# Mutating a minibinder against a dihydrofolate reductase family protein

The starting design is a helical, 66-residue minibinder that lays its third helix into a dihydrofolate reductase family protein from Nocardioides panacis, with its second and fourth helices touching alongside.

Target sequence: MGRLVYSAISSLDGYVADQEGDFSWSAPDEEVHAFVNDLLRPVGTHLYGRRMYDVLVAWETLPDEPDAPAVVRDFAKIWRAADKVVYSTTLPAVTSARTRLERRFDPDAVRRLVASADRDVTIGGPRLGARAFQAGLVDDVHLFWSPVLVGGGTSALPEGIRLELEPVATHQFGNGVVHLQYRVRR

Starting design: MEDKKDKSEKDKDQTEYVLEIIRVLLKKAKNPEERKEIYFLVFMPMMNGDNFLKYLKKMYKKFKKK

Here is the predicted structure of the unmutated complex.
């Protein structure tokens, strides 16, 4: 059935943002963007925390320009087509189609959601991701390693977890980013 | 003040605020390449997942000062 997929773009030393909260060094180019679109296209459900949703909901109405780049227009269609589940105690309401709000990240409910899903489920963000890792829910990991060391910040991967991983795929981009896909060995 | 956010409420609709920021940035872009960069930054949370709002607020303040 479906798998729970965690994805992150990270510095080579393992951070999604540096100590100043800067992540501009990891901004994708068109090649990486297109690759991520292809990974997301078959995904049926996205799991977000509030921080991701507060920004990503813009894709309900963006792009404004009909001549925006093809990868941008493609992503907007992919995002709108997916079901979304937002986990937040503070968000008053969701404002996008195919979206529901959950007040609690319940590992048993998430396990049932993934087990009953016809397509994969993606979980975004290191905070929500860490909760899924800690509950043993993550099946696949996609890491996009940026060719930069930043020396500290927000970790891309959880602490205190030991997992054995099976390699699935690799891809090197022209800008020096390296994609690695692993499956969690059970 | 009428214009101020509810001080007891830091969850003024952030989604509307974020969309306003993004649209200001897109409007102030000087050419299609800068607009593309902004769209790519708005895409970034799919991969980065956190703290992107701080970055947008910093860019917004920069434009408001001009």
């Amino acid at each position: 059935m479906g798998r729970l997929v965690y994805s992150a773009i990270s510095s080579l030393d393992g951070y999604v943002a540096d100590q100043e909260g800067d992540f501009s060094w990891s901004a994708p180019d068109e090649e990486v963007h297109a690759f991520v679109n292809d990974l997301l296209r078959p995904v049926g459900t996205h799991l977000y925390g509030r921080r991701m949703y507060d920004v990503l909901v813009a894709w309900e109405t963006l792009p404004d320009e009909p001549d925006a780049p093809a990868v941008v227009r493609d992503f907007a269609k992919i995002w709108r087509a997916a079901d979304k589940v937002v986990y937040s105690t503070t968000l008053p309401a969701v404002t996008s189609a195919r979206t529901r709000l959950e007040r609690r990240f319940d590992p048993d409910a998430v396990r049932r959601l993934v087990a009953s899903a016809d397509r994969d489920v993606t979980i975004g963000g290191p905070r929500l991701g860490a909760r899924a890792f800690q509950a043993g829910l993550v099946d696949d990991v996609h890491l996009f390693w940026s060719p930069v060391l930043v020396g500290g910040g927000t970790s891309a991967l959880p602490e205190g977890i030991r997992l054995e991983l099976e390699p699935v795929a690799t891809h090197q981009f022209g800008n020096g980013v390296v994609h690695l896909q692993y499956r969690v060995r059970r | 003040m009428e214009d101020k956010k509810d001080k007891s409420e830091k969850d003024k609709d952030q989604t509307e605020y974020v969309l306003e920021i993004i649209r200001v940035l897109l409007k102030k872009a000087k050419n299609p390449e800068e607009r593309k960069e902004i769209y790519f930054l708005v895409f970034m949370p799919m991969m980065n997942g956190d703290n992107f709002l701080k970055y947008l607020k910093k860019m917004y303040k920069k434009f408001k000062k001009k």

Binder Y39, F40, V42 and F43 meet a largely hydrophobic target surface that includes P28, H33, W59, V72 and F75, while binder M46 and M47 reach target Y48 and I9, respectively. Salt bridges join binder R23, K36 and D50 to target D64, E30 and R51.

Every structure and outcome here reflects how a prediction model sees the interface, not a laboratory measurement. Each mutant is made from the best design so far, the baseline, and compared with it. All mutations are in the binder.

## V42->I, F43->W and P45->A

Binder V42 touches target W59, F43 sits among target P28, H33, V36 and F75, and P45 rests on target V55 and L56. How does a mutant with isoleucine, tryptophan and alanine at these positions fare?

It scores below the baseline and is dropped. W43 adds target I9 and a hydrogen bond to target H33, and A45 keeps the proline's partners. The backbone hydrogen bond from position 42 to target W59 disappears, but the contacts do not clearly explain the decline.

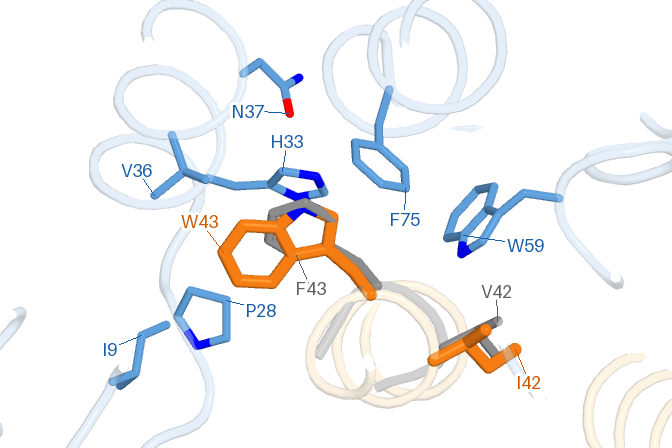
F43->W and V42->I near target H33, W59 and F75, with old side chains gray, new ones orange and target residues blue. Throughout, dashed lines are the polar contacts of just the one model drawn; the text goes by what most predictions agree on, which may be fewer bonds.

## Q14->H, Y39->S and G49->D

Binder Q14 and G49 only graze the target, whereas Y39 lies against target W59, L62, P63 and V72 and hydrogen-bonds to E65 and the D64 backbone. What follows from Q14->H, Y39->S and G49->D?

The mutant is expected to be a much weaker binder. It cannot be placed reliably on the target, so its contacts are unknown. Losing the well-connected tyrosine is a plausible cause, although the other mutations may contribute.

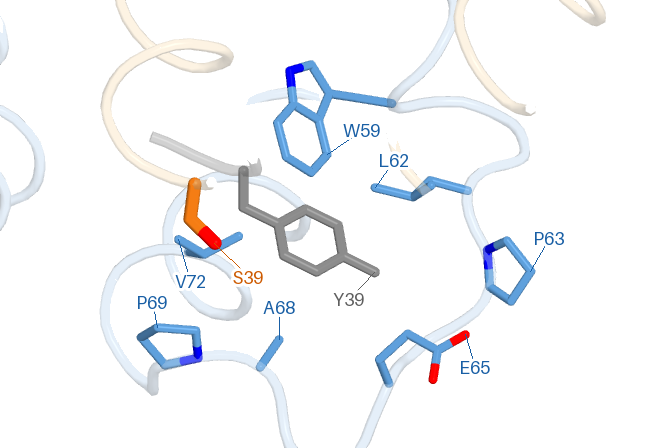
Y39->S beside target W59, L62, P63, E65 and V72.

## M46->A and M47->N

Binder M46 contacts target L40, Y48, L56 and F75. M47 contacts target I9, V36 and F144, with a backbone hydrogen bond to I9. Can alanine and asparagine stand in for them?

The modelled interaction gets much weaker. A46 hardly reaches the target, and N47 trades the methionine's partners for target V16. A polar amide probably suits this hydrophobic pocket poorly, though neither mutation is tested alone.

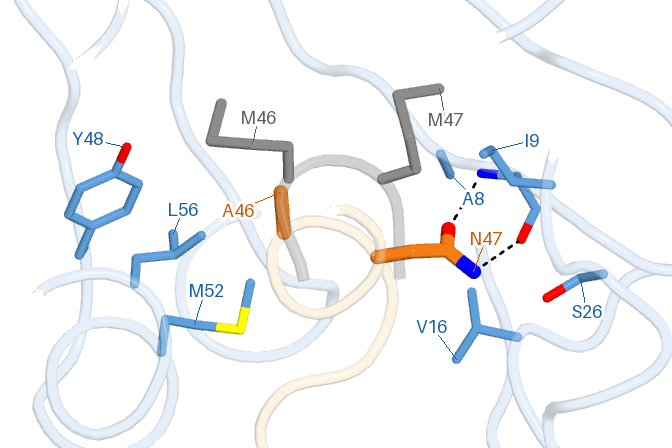
M47->N and M46->A with target I9, V16, Y48 and L56.

## S8->Y and F52->V

Binder S8 lies in a loop with no consistent target contact, and F52, in the fourth helix, touches target F23 and V55. What happens with tyrosine at 8 and valine at 52?

This mutant scores above the baseline and replaces it, so both mutations carry forward. Y8 finds no stable partner, and V52 touches the same residues as the larger ring did. A compact hydrophobic side chain seems sufficient, but the contacts leave the gain unexplained.

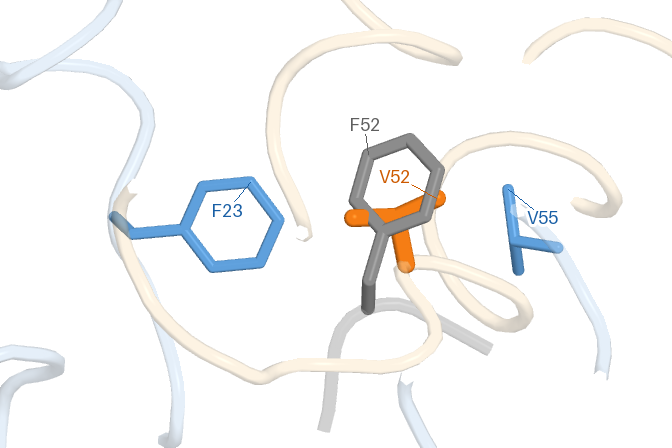
F52->V against target F23 and V55.

## F40->M and L41->E

Binder F40 spans target P28, D29, E30, H33, V71 and V72, while L41 leans on target F23. How do methionine at 40 and glutamate at 41 compare?

The pair is predicted to be severely damaging. M40 retains only target P28 and H33, and E41 merely brushes target F23. A flexible chain probably cannot bridge the two sides of this site as the ring does, and a carboxylate is a poor partner for phenylalanine.

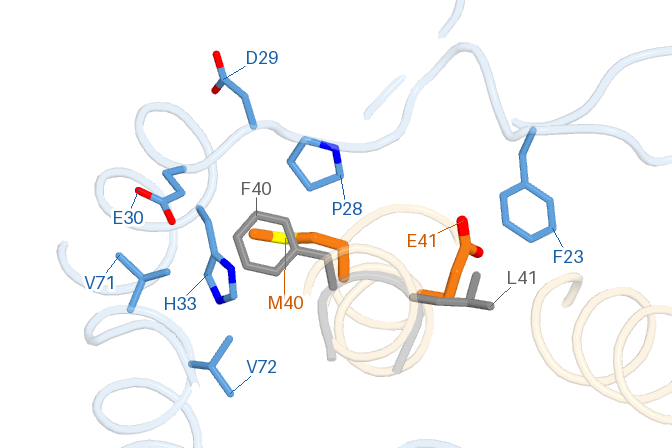
F40->M and L41->E among target F23, P28, H33, V71 and V72.

## R23->F, R35->W and L41->K

Binder R23 hydrogen-bonds to target T61 and pairs with D64, R35 skims target E65, and L41 touches target F23. What comes of making them phenylalanine, tryptophan and lysine?

The result is a far poorer predicted binder that sits differently on the target. The new phenylalanine contacts target A58, T61, L62 and P63, W35 lies along the target loop around D64 and P69, and K41 has no lasting contact. The new aromatic packing apparently cannot make up for the lost polar links and leucine contact.

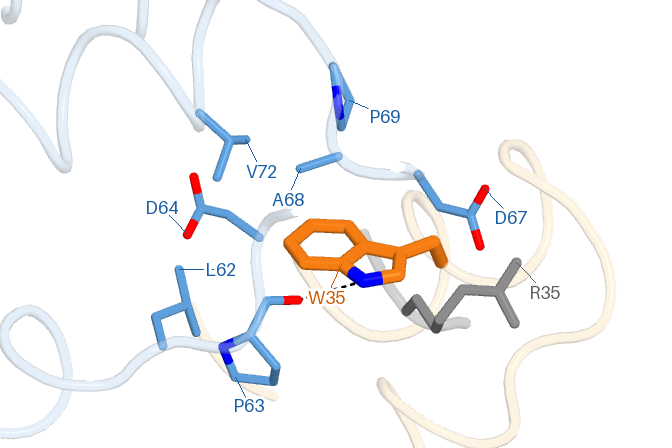
R35->W beside target P63, D64, D67, P69 and V72.

## V42->W and K54->L

Binder V42 rests against target W59, and K54 hydrogen-bonds to the backbone of target G21. What do tryptophan at 42 and leucine at 54 do?

The mutant scores far below the baseline. W42 reaches target V55, A58, W59 and L62, but L54 loses touch, and binder R23 gives up its hydrogen bond and salt bridge. The bulky indole may force the surrounding interface out of place.

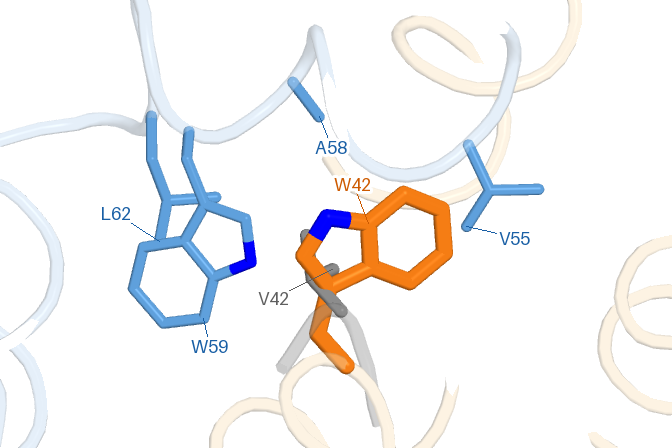
V42->W with target V55, A58, W59 and L62.

## Y39->K and M47->F

Binder Y39 nestles against target W59, L62, P63, A68 and V72 and hydrogen-bonds to E65. M47 occupies the pocket around target I9, V36 and F144. How do lysine at 39 and phenylalanine at 47 perform?

Predicted binding is much weaker. K39 forms a salt bridge with target E65 but keeps only V72 of those hydrophobic partners. F47 stays in the pocket without the backbone hydrogen bond to target I9. A charge pair is probably a poor exchange for the tyrosine ring, though F47 may share responsibility.

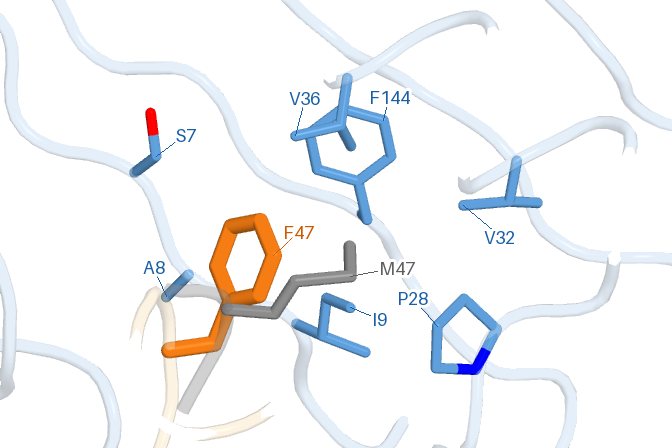
M47->F among target S7, A8, I9, V36 and F144.

## T15->P, F43->W and P45->A

Binder T15 touches target Y53, D54 and V57, F43 meets target P28, H33, V36 and F75, and P45 contacts target M52, V55 and L56. What is the effect of proline, tryptophan and alanine in their places?

The combination is predicted to be advantageous and becomes the baseline. P15 contacts target D54 and L91, and A45 keeps target V55 and L56. W43 retains the phenylalanine's partners, adds target I9 and hydrogen-bonds to target N37, so an indole may suit this site by combining a broad ring with a hydrogen-bond donor.

F43->W and P45->A also appeared in the first mutant, where they accompanied V42->I and the tryptophan bonded to target H33. Their value may depend on context, and no single mutation can be credited.

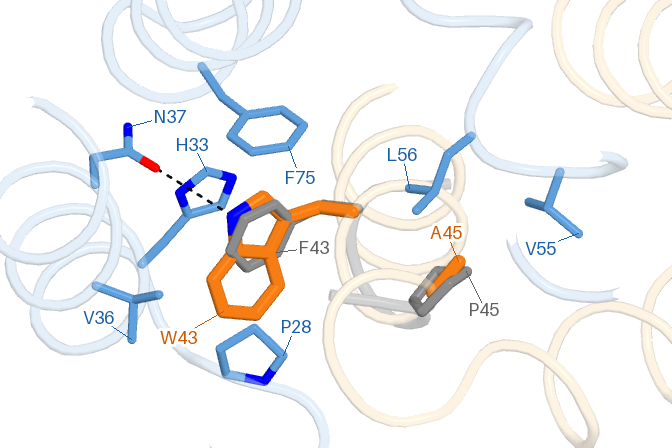
F43->W and P45->A with target H33, N37, V55, L56 and F75.

## V42->I, A45->E and N48->D

Binder V42 touches target W59, A45 faces target V55 and L56, and N48 hydrogen-bonds to the backbone of target V16. How does the interface respond to isoleucine, glutamate and aspartate here?

The modelled interaction gets weaker. I42 keeps its partner, E45 lies against target M52, V55 and L56, and D48 exchanges the hydrogen bond for contact with target F23. Placing two negative charges against nonpolar surfaces is a likely cost.

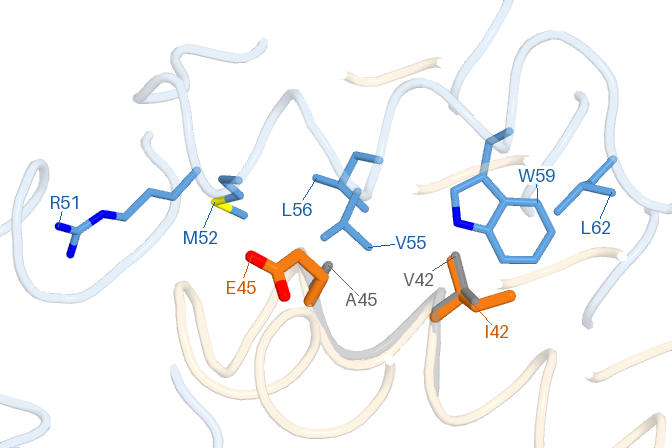
A45->E and V42->I near target M52, V55, L56 and W59.

## M46->G, M47->A and G49->A

Binder M46 reaches target L40, H46, Y48, L56 and F75, and M47 reaches target S7, A8, I9, V36 and F144. G49 makes only glancing contact. What if 46 becomes glycine and the other two become alanine?

The mutations are predicted to be tolerated, scoring about level with the baseline, which stays. G46 scarcely meets the target, A47 keeps target I9, and A49 touches target M52. The contacts do not explain why so much packing is dispensable. The contrast with M46->A and M47->N hints that polarity at 47 matters more than size, although the baselines differ.

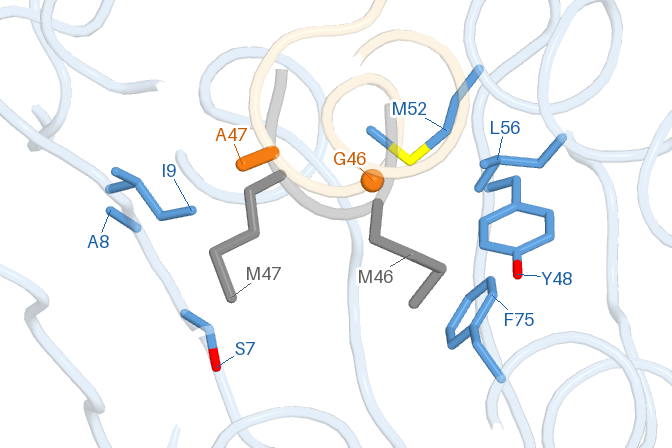
M47->A and M46->G with target I9, Y48, M52, L56 and F75.

## W43->M, N48->F and L53->W

Binder W43 fills the site around target P28, H33 and F75 and hydrogen-bonds to N37. N48 bonds to target V16, and L53 touches target R51 and V55. Where do methionine, phenylalanine and tryptophan leave the design?

It is a poorer predicted binder. M43 shifts toward target W59, V71 and V72, F48 contacts target I9, F23, S26 and P28, and W53 hydrogen-bonds to target D54. These gains may not repay the lost hydrogen bonds to target N37 and V16.

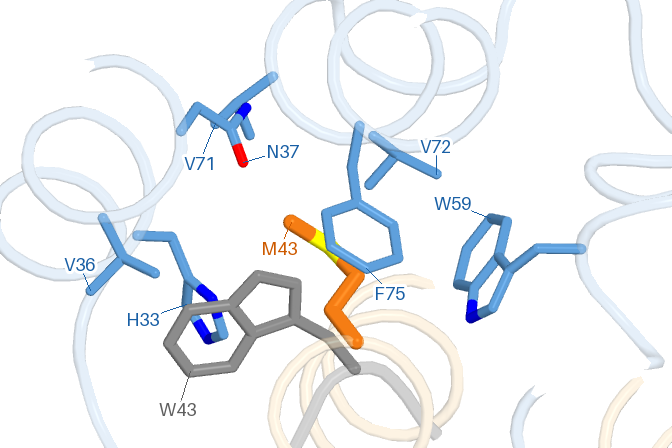
W43->M among target H33, N37, W59, V72 and F75.

## R23->N, V42->W and W43->L

Binder R23 links to target T61 and D64, V42 touches target W59, and W43 extends from target I9 to F75. What happens when they become asparagine, tryptophan and leucine?

A much weaker binder is expected. N23 loses both polar links, and L43 keeps only target H33, V36 and F75. W42 pushes in among target L56, W59, F75 and W79, while binder Y39 leaves target W59 and P63. As with the earlier V42->W, bulk at 42 may be displacing useful contacts.

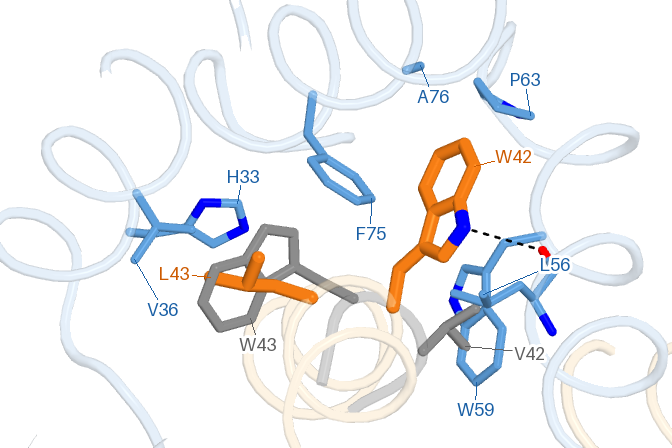
W43->L and V42->W with target H33, V36, L56, W59 and F75.

## V42->I and G49->A

Binder V42 lies on target W59, and G49 sits at the fringe of target R51, M52 and V55. What does adding one carbon to each, giving isoleucine and alanine, do?

Predicted binding is essentially unchanged, and the baseline is kept. I42 still meets target W59, and A49 contacts target M52. Both sites seem to have a little room, which suggests that V42->I alone does not account for the earlier declines.

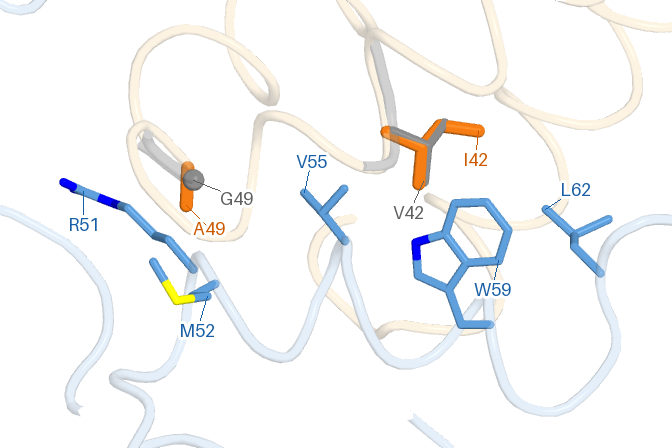
V42->I and G49->A near target R51, M52, V55 and W59.

## V18->I, V42->E and L53->Y

Binder V18 contacts target D54 and V55, V42 contacts target W59, and L53 contacts target R51 and V55. How do isoleucine, glutamate and tyrosine fare in their places?

This mutant scores far below the baseline. I18 keeps the same partners, and Y53 hydrogen-bonds to target D54. E42 bonds to target H33 but sits among target W59, V72 and F75, and binder R23 loses its polar links. Burying a charge probably costs more than the new hydrogen bonds return.

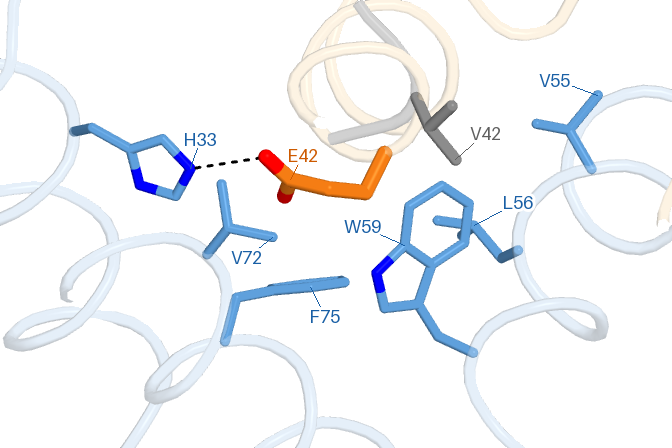
V42->E among target H33, W59, V72 and F75.

## The final design and what the target wants

The best design carries S8->Y, T15->P, F43->W, P45->A and F52->V. It is expected to be a much stronger binder than the starting design, and its interface is predicted with confidence.

Final design: MEDKKDKYEKDKDQPEYVLEIIRVLLKKAKNPEERKEIYFLVWMAMMNGDNVLKYLKKMYKKFKKK

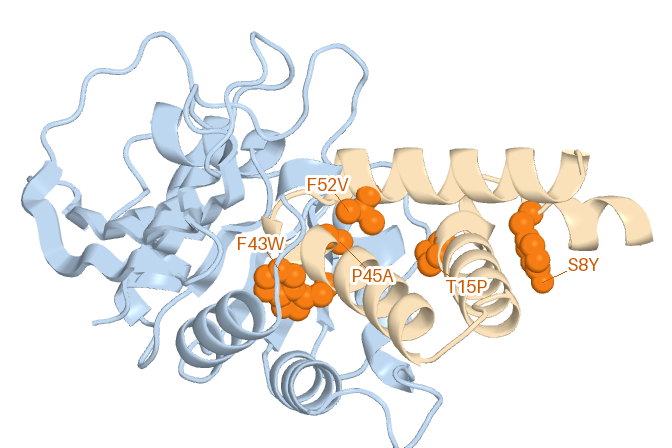
The final complex, with the target pale blue, the binder pale orange and side chains that differ from the start as orange spheres.

The predictions favor an aromatic core on the binder's third helix: Y39 against target W59 and the following loop, F40 bridging target P28 and V72, and a large ring at 43, where tryptophan can reach target N37. They favor compact nonpolar side chains around it, with valine or isoleucine at 42, alanine at 45 and valine at 52. The better designs also retain binder L41 on target F23, binder R23 on target T61 and D64, and binder N48 on the target V16 backbone. Despite their many contacts, binder positions 46 and 47 can be small, at least alongside G49->A.

Because the mutations come in groups, these preferences are inferences. The predictions argue against removing the rings at 39, 40 or 43, placing tryptophan at 42 or asparagine at 47, and putting charges at 41, 42 or 45. Extra contacts at one position tend not to help when established ones are lost elsewhere.